# Editing a two-helix minibinder against ribosomal protein uS17

The surface covered by this binder runs along the strands of uS17, a protein of the bacterial small ribosomal subunit, and takes in neighbouring loops and a short helical turn. It mixes positively charged arginines and lysines with exposed methionines, leucines, valines and tyrosines.

Target sequence: MVGVVTSDKMAKTRAVVVNRLVPHTLYRKTMKLRTKFYAHDEKNESKAGDKVRIQACRPLSRLKRWRVVEILK

Starting binder, 78 residues long: HHHEEEEEEREEILEMLEIEFENLEQLMKTIIMLKKDIKQADKNKSPKIRRKLLMSLRYYQRIFRRNMREVIELIKEL

Predicted structure:
Amino acid sequence: MVGVVTSDKMAKTRAVVVNRLVPHTLYRKTMKLRTKFYAHDEKNESKAGDKVRIQACRPLSRLKRWRVVEILK
Amino acid sequence: HHHEEEEEEREEILEMLEIEFENLEQLMKTIIMLKKDIKQADKNKSPKIRRKLLMSLRYYQRIFRRNMREVIELIKEL
């Protein structure tokens, strides 16, 4: 799953927004839905604005159920 | 330490709720438009168009219900 880091202010935690495109065939339009995930970044390597790949993992906290597996260019 | 962590989590939950409400707003606008178009298809006696609109309405209503469940779960975390 790919998204954009929107916050890097917490240690080892990144807010990542993923856009999902929902096609509307009758209206020839695409609806864009957003979902915010909290992903673990053990080394604090990703920063706000970075495009990242995240993967579901065991719950690390109440909100953190994803981890950053790759920073995309 | 303890109070600061709880406040940060609450702020994060509120931000997640804002995003879910934005999604629900888009979905509701689409659902309202579909209901108006179904009513117009009835007036135009266009059963093929009406059926396609109904299938689309059910699809968006299903997505809306899933998003509402997410909102409810987030509210429980506050």

At each step, a script edited the parent, meaning the best design so far. All structures and effects on binding were computed rather than measured, with each outcome reflecting how a structure prediction model judged the interface. Edited residues always belong to the binder.

## Step 1: Glu22 to Gln and Leu34 to Ile

Changing Glu22 to Gln and Leu34 to Ile, both in the first helix, left the prediction about level. Neither the starting design nor this variant could be placed on the target with confidence, so there were no contacts to compare. The starting design remained the parent.

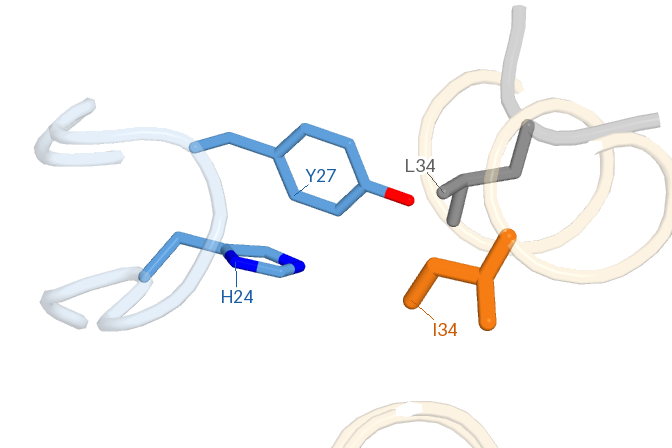
Leu34 to Ile, with the old side chain in gray, the new one in orange, and target His24 and Tyr27 in blue. Throughout, dashed lines are the polar contacts of just the one model drawn; the text counts only contacts that most of the models share.

## Step 2: Glu12 to Met

The single edit Glu12 to Met brought a large predicted gain. The binder now had a well-defined position, with Met12 on its first helix nestled against target Met10, Tyr38 and Leu63. Burying a charged glutamate among such side chains is costly, whereas flexible, nonpolar methionine can mould itself to them, which probably explains the difference. This design became the parent.

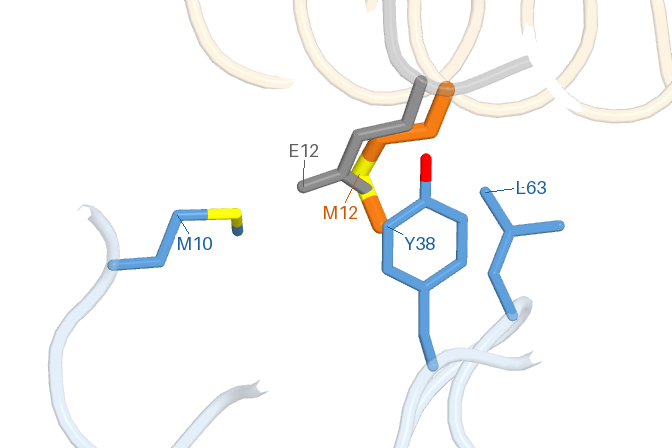
Glu12 to Met beside target Met10, Tyr38 and Leu63.

## Step 3: Glu9 to Lys and Tyr60 to Ser

With Glu9 to Lys and Tyr60 to Ser, the design came out behind in the prediction. Glu9 had formed a salt bridge with target Arg62 and rested on Leu63; lysine lost the bridge and only grazed the leucine. On the second helix, Tyr60 had covered target Val22, His24 and Met31 and hydrogen-bonded to the Pro23 backbone, while serine made no lasting contact. Other contacts shifted too, and either edit could have been responsible. Neither was kept.

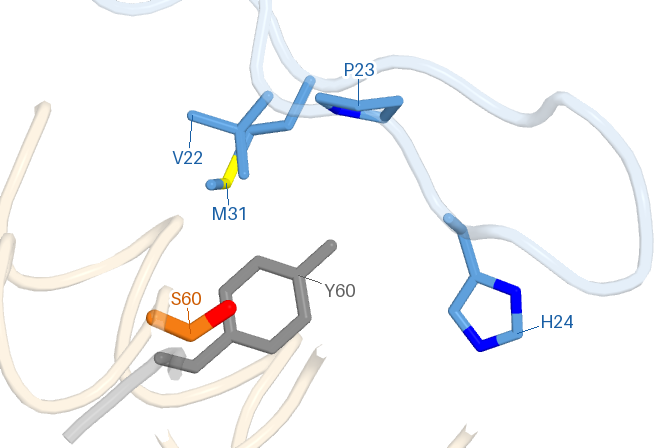
Tyr60 to Ser with target Val22, Pro23, His24 and Met31.

## Step 4: Leu27 to Glu

The Leu27 to Glu variant was predicted to bind more weakly. Leucine, on the first helix, had lain against target Met31 and Leu33. Glutamate kept only Met31, and binder Thr30 lost its own contact with that methionine. A carboxylate likely made a poor partner for this greasy stretch of strand, and the parent kept its leucine.

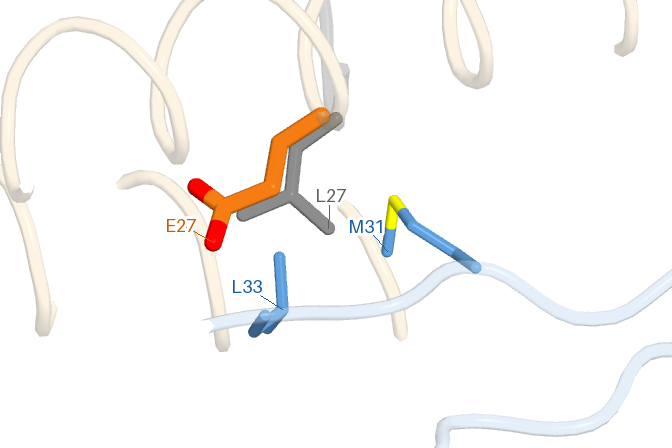
Leu27 to Glu next to target Met31 and Leu33.

## Step 5: Asn23 to Asp

Asn23 to Asp caused a large predicted loss. From the middle of the first helix, asparagine had touched target Leu33 and hydrogen-bonded to the Arg34 backbone; with aspartate, the binder had no reliable placement. The two side chains are almost the same shape, but aspartate is charged and cannot donate a hydrogen bond, so the strand edge probably needed the neutral amide. The edit was dropped.

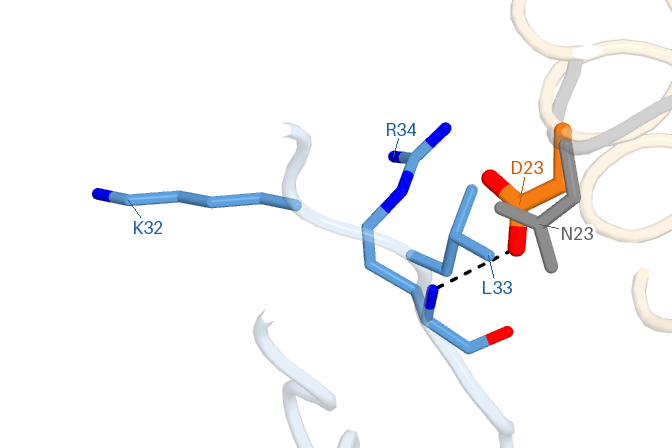
Asn23 to Asp alongside target Lys32, Leu33 and Arg34.

## Step 6: Met12 to Phe and Asp37 to Ile

Pairing Met12 to Phe with Asp37 to Ile put the design far behind in the prediction, and its position became uncertain. A rigid ring may have fitted poorly where methionine had met target Met10, Tyr38 and Leu63. Isoleucine, for its part, could not replace the hydrogen bond from Asp37 to target Tyr27. The effects could not be separated, and the parent stood.

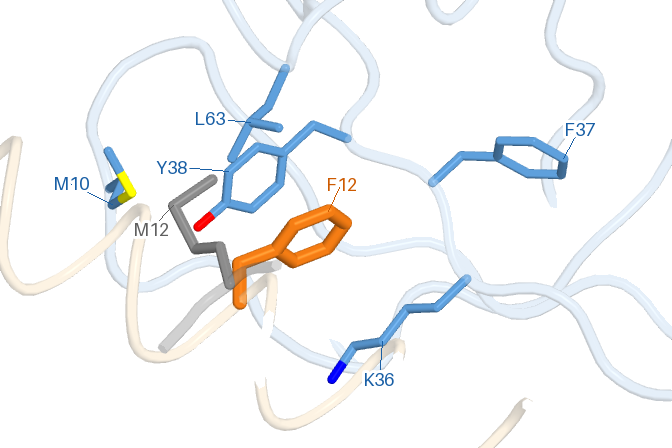
Met12 to Phe among target Met10, Lys36, Phe37, Tyr38 and Leu63.

## Step 7: Met16 to Leu, Asn23 to Phe and Leu53 to Asp

A variant carrying Met16 to Leu, Asn23 to Phe and Leu53 to Asp was predicted to bind far worse and was discarded. It gave no dependable model of the complex. In the parent, Met16 had leaned on target Tyr38, Leu53 on target Leu26, and Asn23 had bonded to the target backbone. Losing the amide is a plausible cause given step 5, though a new charge near target Leu26 may also have hurt.

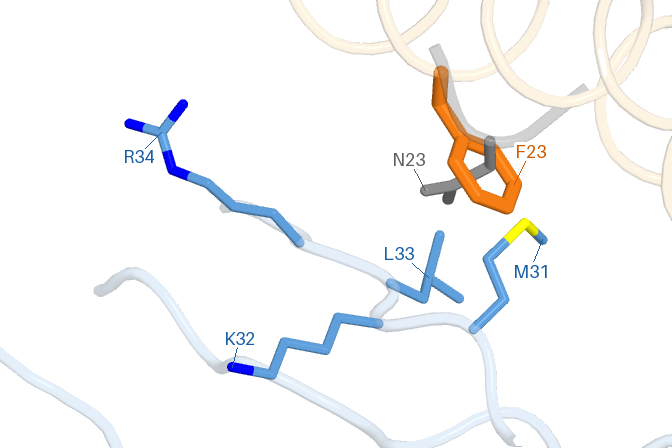
Asn23 to Phe with target Met31, Lys32, Leu33 and Arg34.

## Step 8: Tyr59 to Lys and Glu77 to Met

Tyr59 to Lys and Glu77 to Met, both on the second helix, produced a predicted gain. Position 59 exchanged packing against target Val22 for a hydrogen bond to the Pro23 backbone. Position 77 gave up a salt bridge with target Arg62 but kept its backbone hydrogen bond there, and methionine settled against both Arg62 and Leu63. Elsewhere, binder Ile63 picked up target Val22, and binder Asp37 added packing against target Tyr27. The extra nonpolar contact may have outweighed the lost charge pair. Both edits were carried forward.

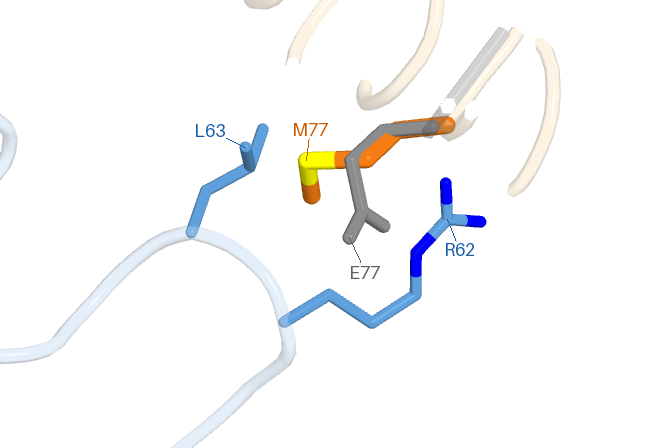
Glu77 to Met beside target Arg62 and Leu63.

## Step 9: Glu9 to Lys and Gln26 to Tyr

A large predicted loss followed Glu9 to Lys and Gln26 to Tyr, and the binder could no longer be placed reliably. Lysine again put a positive charge where glutamate had paired with target Arg62. Gln26 had touched target Met31 and hydrogen-bonded to the Lys32 backbone, an arrangement that bulky tyrosine might not reproduce. Both edits were set aside.

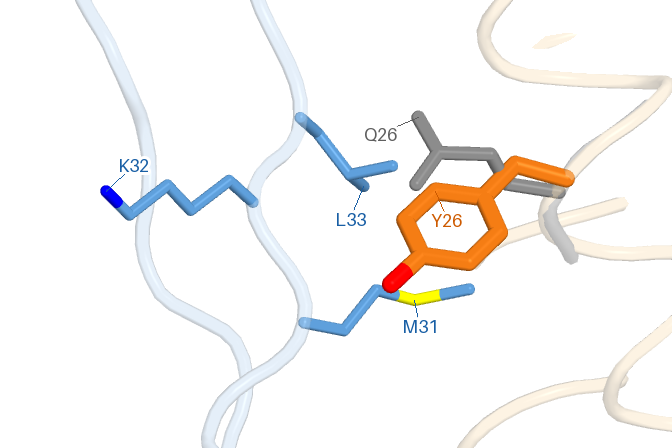
Gln26 to Tyr near target Met31, Lys32 and Leu33.

## Step 10: Glu22 to Tyr and Arg66 to Asn

After Glu22 to Tyr and Arg66 to Asn, the design was predicted to bind worse, so the parent stayed. Glu22 had made a salt bridge with target Arg34, while Arg66 had sat close to the like charge of target Arg20. Neither replacement held a contact, and the bond from binder Gln26 to the target backbone also disappeared. Any relief from repulsion apparently failed to cover these losses.

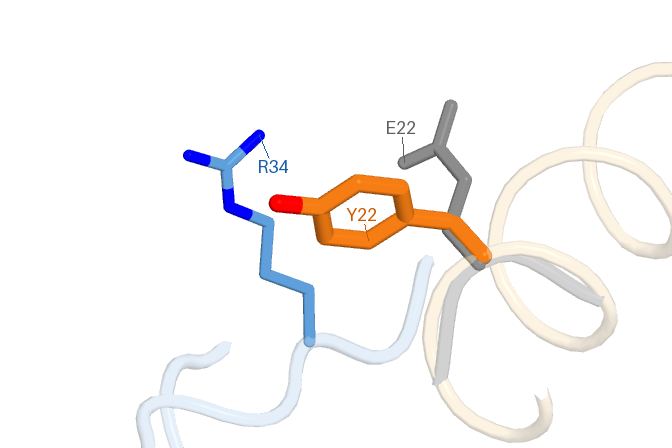
Glu22 to Tyr with target Arg34.

## Step 11: Ile19 to Tyr and Gln26 to Lys

Together, Ile19 to Tyr and Gln26 to Lys came out ahead in the prediction. Tyrosine retained isoleucine's packing against target Arg34 and Lys36 and also reached Val17. Lys26 preserved the contact with target Met31 and the hydrogen bond to the Lys32 backbone. Aromatic rings lie well along the long stems of basic residues, making tyrosine an appealing explanation, but it was not tested alone. Both edits entered the parent.

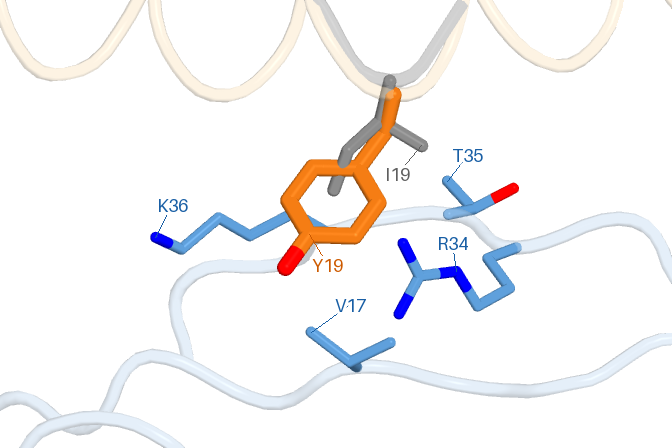
Ile19 to Tyr with target Val17, Arg34, Thr35 and Lys36.

## Step 12: Met33 to Gln

Met33 to Gln made little difference to predicted binding. Late in the first helix, either side chain rested against target Tyr27, suggesting that this contact tolerated a polar residue of similar length. Methionine was retained.

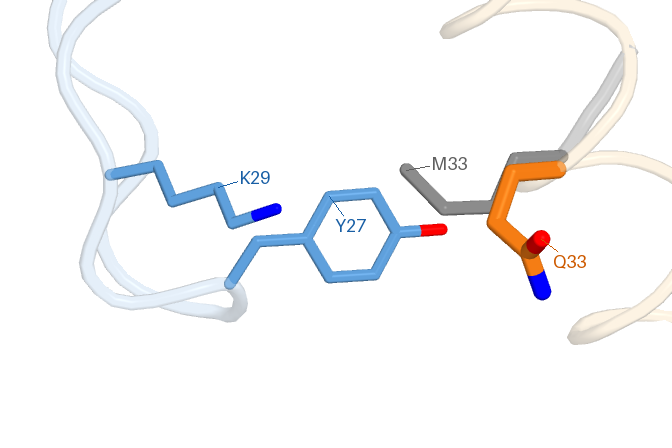
Met33 to Gln near target Tyr27 and Lys29.

## Step 13: His3 to Pro

The prediction was essentially unchanged by His3 to Pro. This position lay in the binder's opening loop, where neither residue engaged the target consistently. The edit was not adopted.

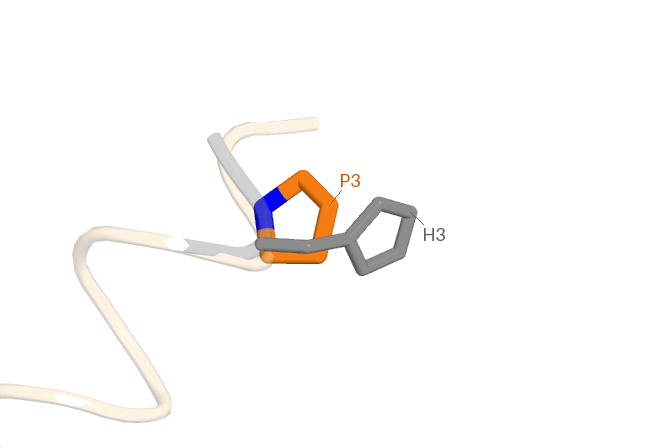
His3 to Pro, with no target residue close enough to be drawn.

## Step 14: Met12 to Ile, Leu27 to Phe and Ser56 to Gln

Combining Met12 to Ile, Leu27 to Phe and Ser56 to Gln gave a design predicted to bind much more weakly, with no trustworthy placement. Met12 and Leu27 had occupied the nonpolar patches around target Tyr38 and Leu33, respectively, and Ser56 had hydrogen-bonded to target His24. Isoleucine and phenylalanine are also nonpolar, so their shapes may have been at fault, or the longer glutamine may have crowded the histidine. None was kept.

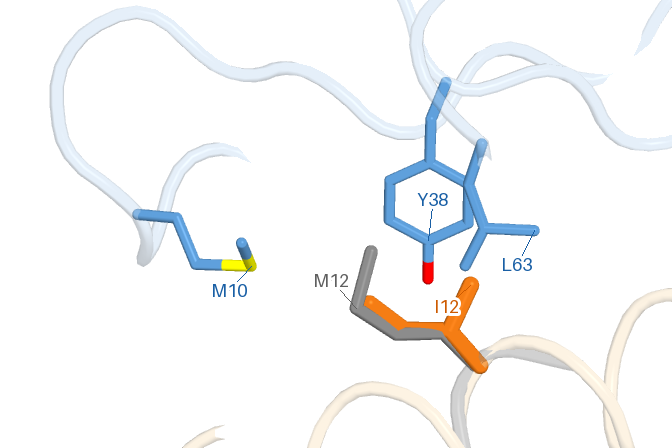
Met12 to Ile beside target Met10, Tyr38 and Leu63.

## Step 15: Tyr19 to Asp, Lys26 to Met and Asp37 to Ile

Tyr19 to Asp, Lys26 to Met and Asp37 to Ile fell far behind the parent in the prediction and were rejected. Asp19 lost target Val17 and Lys36, and although it formed a salt bridge with Arg34, binder Glu22 lost its bridge to that same arginine. Met26 still touched target Met31 but lacked the backbone hydrogen bond. Binder Ile37 and Leu34 were both out of contact with target Tyr27. The damage seemed to be spread along the helix.

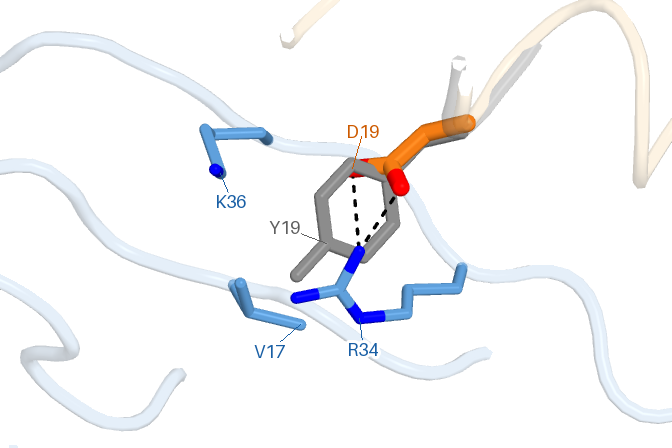
Tyr19 to Asp with target Val17, Arg34 and Lys36.

## Step 16: Lys59 to Met and Tyr60 to Phe

With Lys59 to Met and Tyr60 to Phe, predicted binding held about even, and the parent was unchanged. Methionine lost the hydrogen bond to target Pro23 and merely brushed that residue and Val22. Phenylalanine covered target Val22, His24 and Met31 as tyrosine had. Neither the lysine's bond nor the tyrosine's hydroxyl appeared essential.

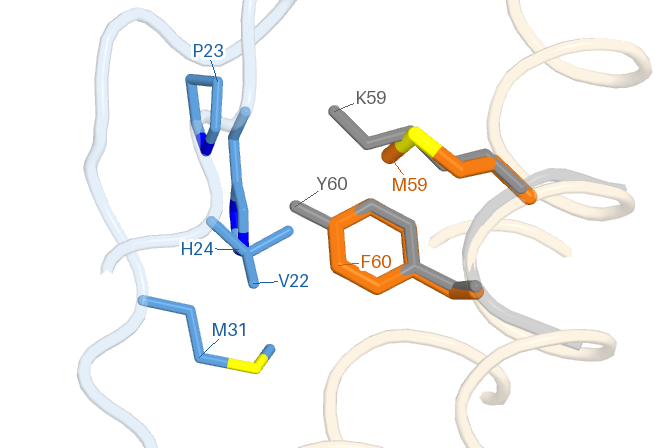
Tyr60 to Phe and Lys59 to Met near target Val22, Pro23, His24 and Met31.

## Step 17: Glu4 to Ser, Tyr60 to Asp and Asn67 to Thr

The design with Glu4 to Ser, Tyr60 to Asp and Asn67 to Thr was predicted to bind more tightly, and all three edits were kept. Positions 4 and 67 had no persistent target contact before or after. Asp60 let go of target Val22 and Met31 but stayed against His24 and hydrogen-bonded to it, while binder Ser56 lost its bond there.

Binder Thr30 also left target Met31, but binder Lys26, Leu53 and Ile63 gained contacts with target Leu33, Tyr27 and Arg20, respectively. A smaller residue that could still engage the histidine, as serine had not in step 3, may have let the helices settle differently, although no single edit can be credited.

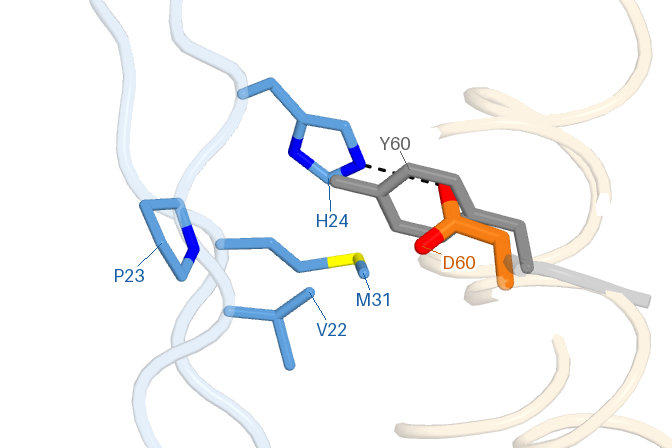
Tyr60 to Asp with target Val22, Pro23, His24 and Met31.

## The resulting design

The step 17 design was the best overall, far ahead of the start in the prediction and with a confidently modelled interface. It carried Glu4 to Ser, Glu12 to Met, Ile19 to Tyr, Gln26 to Lys, Tyr59 to Lys, Tyr60 to Asp, Asn67 to Thr and Glu77 to Met.

Final sequence: HHHSEEEEEREMILEMLEYEFENLEKLMKTIIMLKKDIKQADKNKSPKIRRKLLMSLRKDQRIFRRTMREVIELIKML

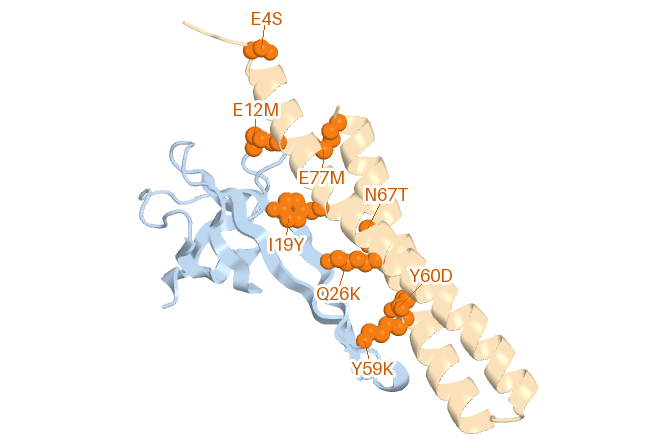
The whole final complex, with the target in pale blue, the binder in pale orange, and side chains that differ from the start as orange spheres.

## What this target wants from a binder

The clearest evidence came from single edits on the first helix. The predictions favored methionine at binder position 12 against target Met10, Tyr38 and Leu63, a neutral asparagine at 23 to bond with the target Arg34 backbone, and leucine at 27 against target Met31 and Leu33. An acidic residue did worse at each, despite the target's many positive charges.

Combined edits gave more tentative lessons. Acids were favored where they had a specific partner: binder Glu9 with target Arg62, Glu22 with Arg34, Asp37 with Tyr27, and Asp60 with His24. The predictions also leaned toward tyrosine at binder position 19, a flexible hydrogen-bond donor at 26, and methionine at 77. They argued against reversing the charge at 9, putting ringed or branched side chains at 12, and giving up the hydrogen bonds from positions 23 and 26 to the target's strand backbone.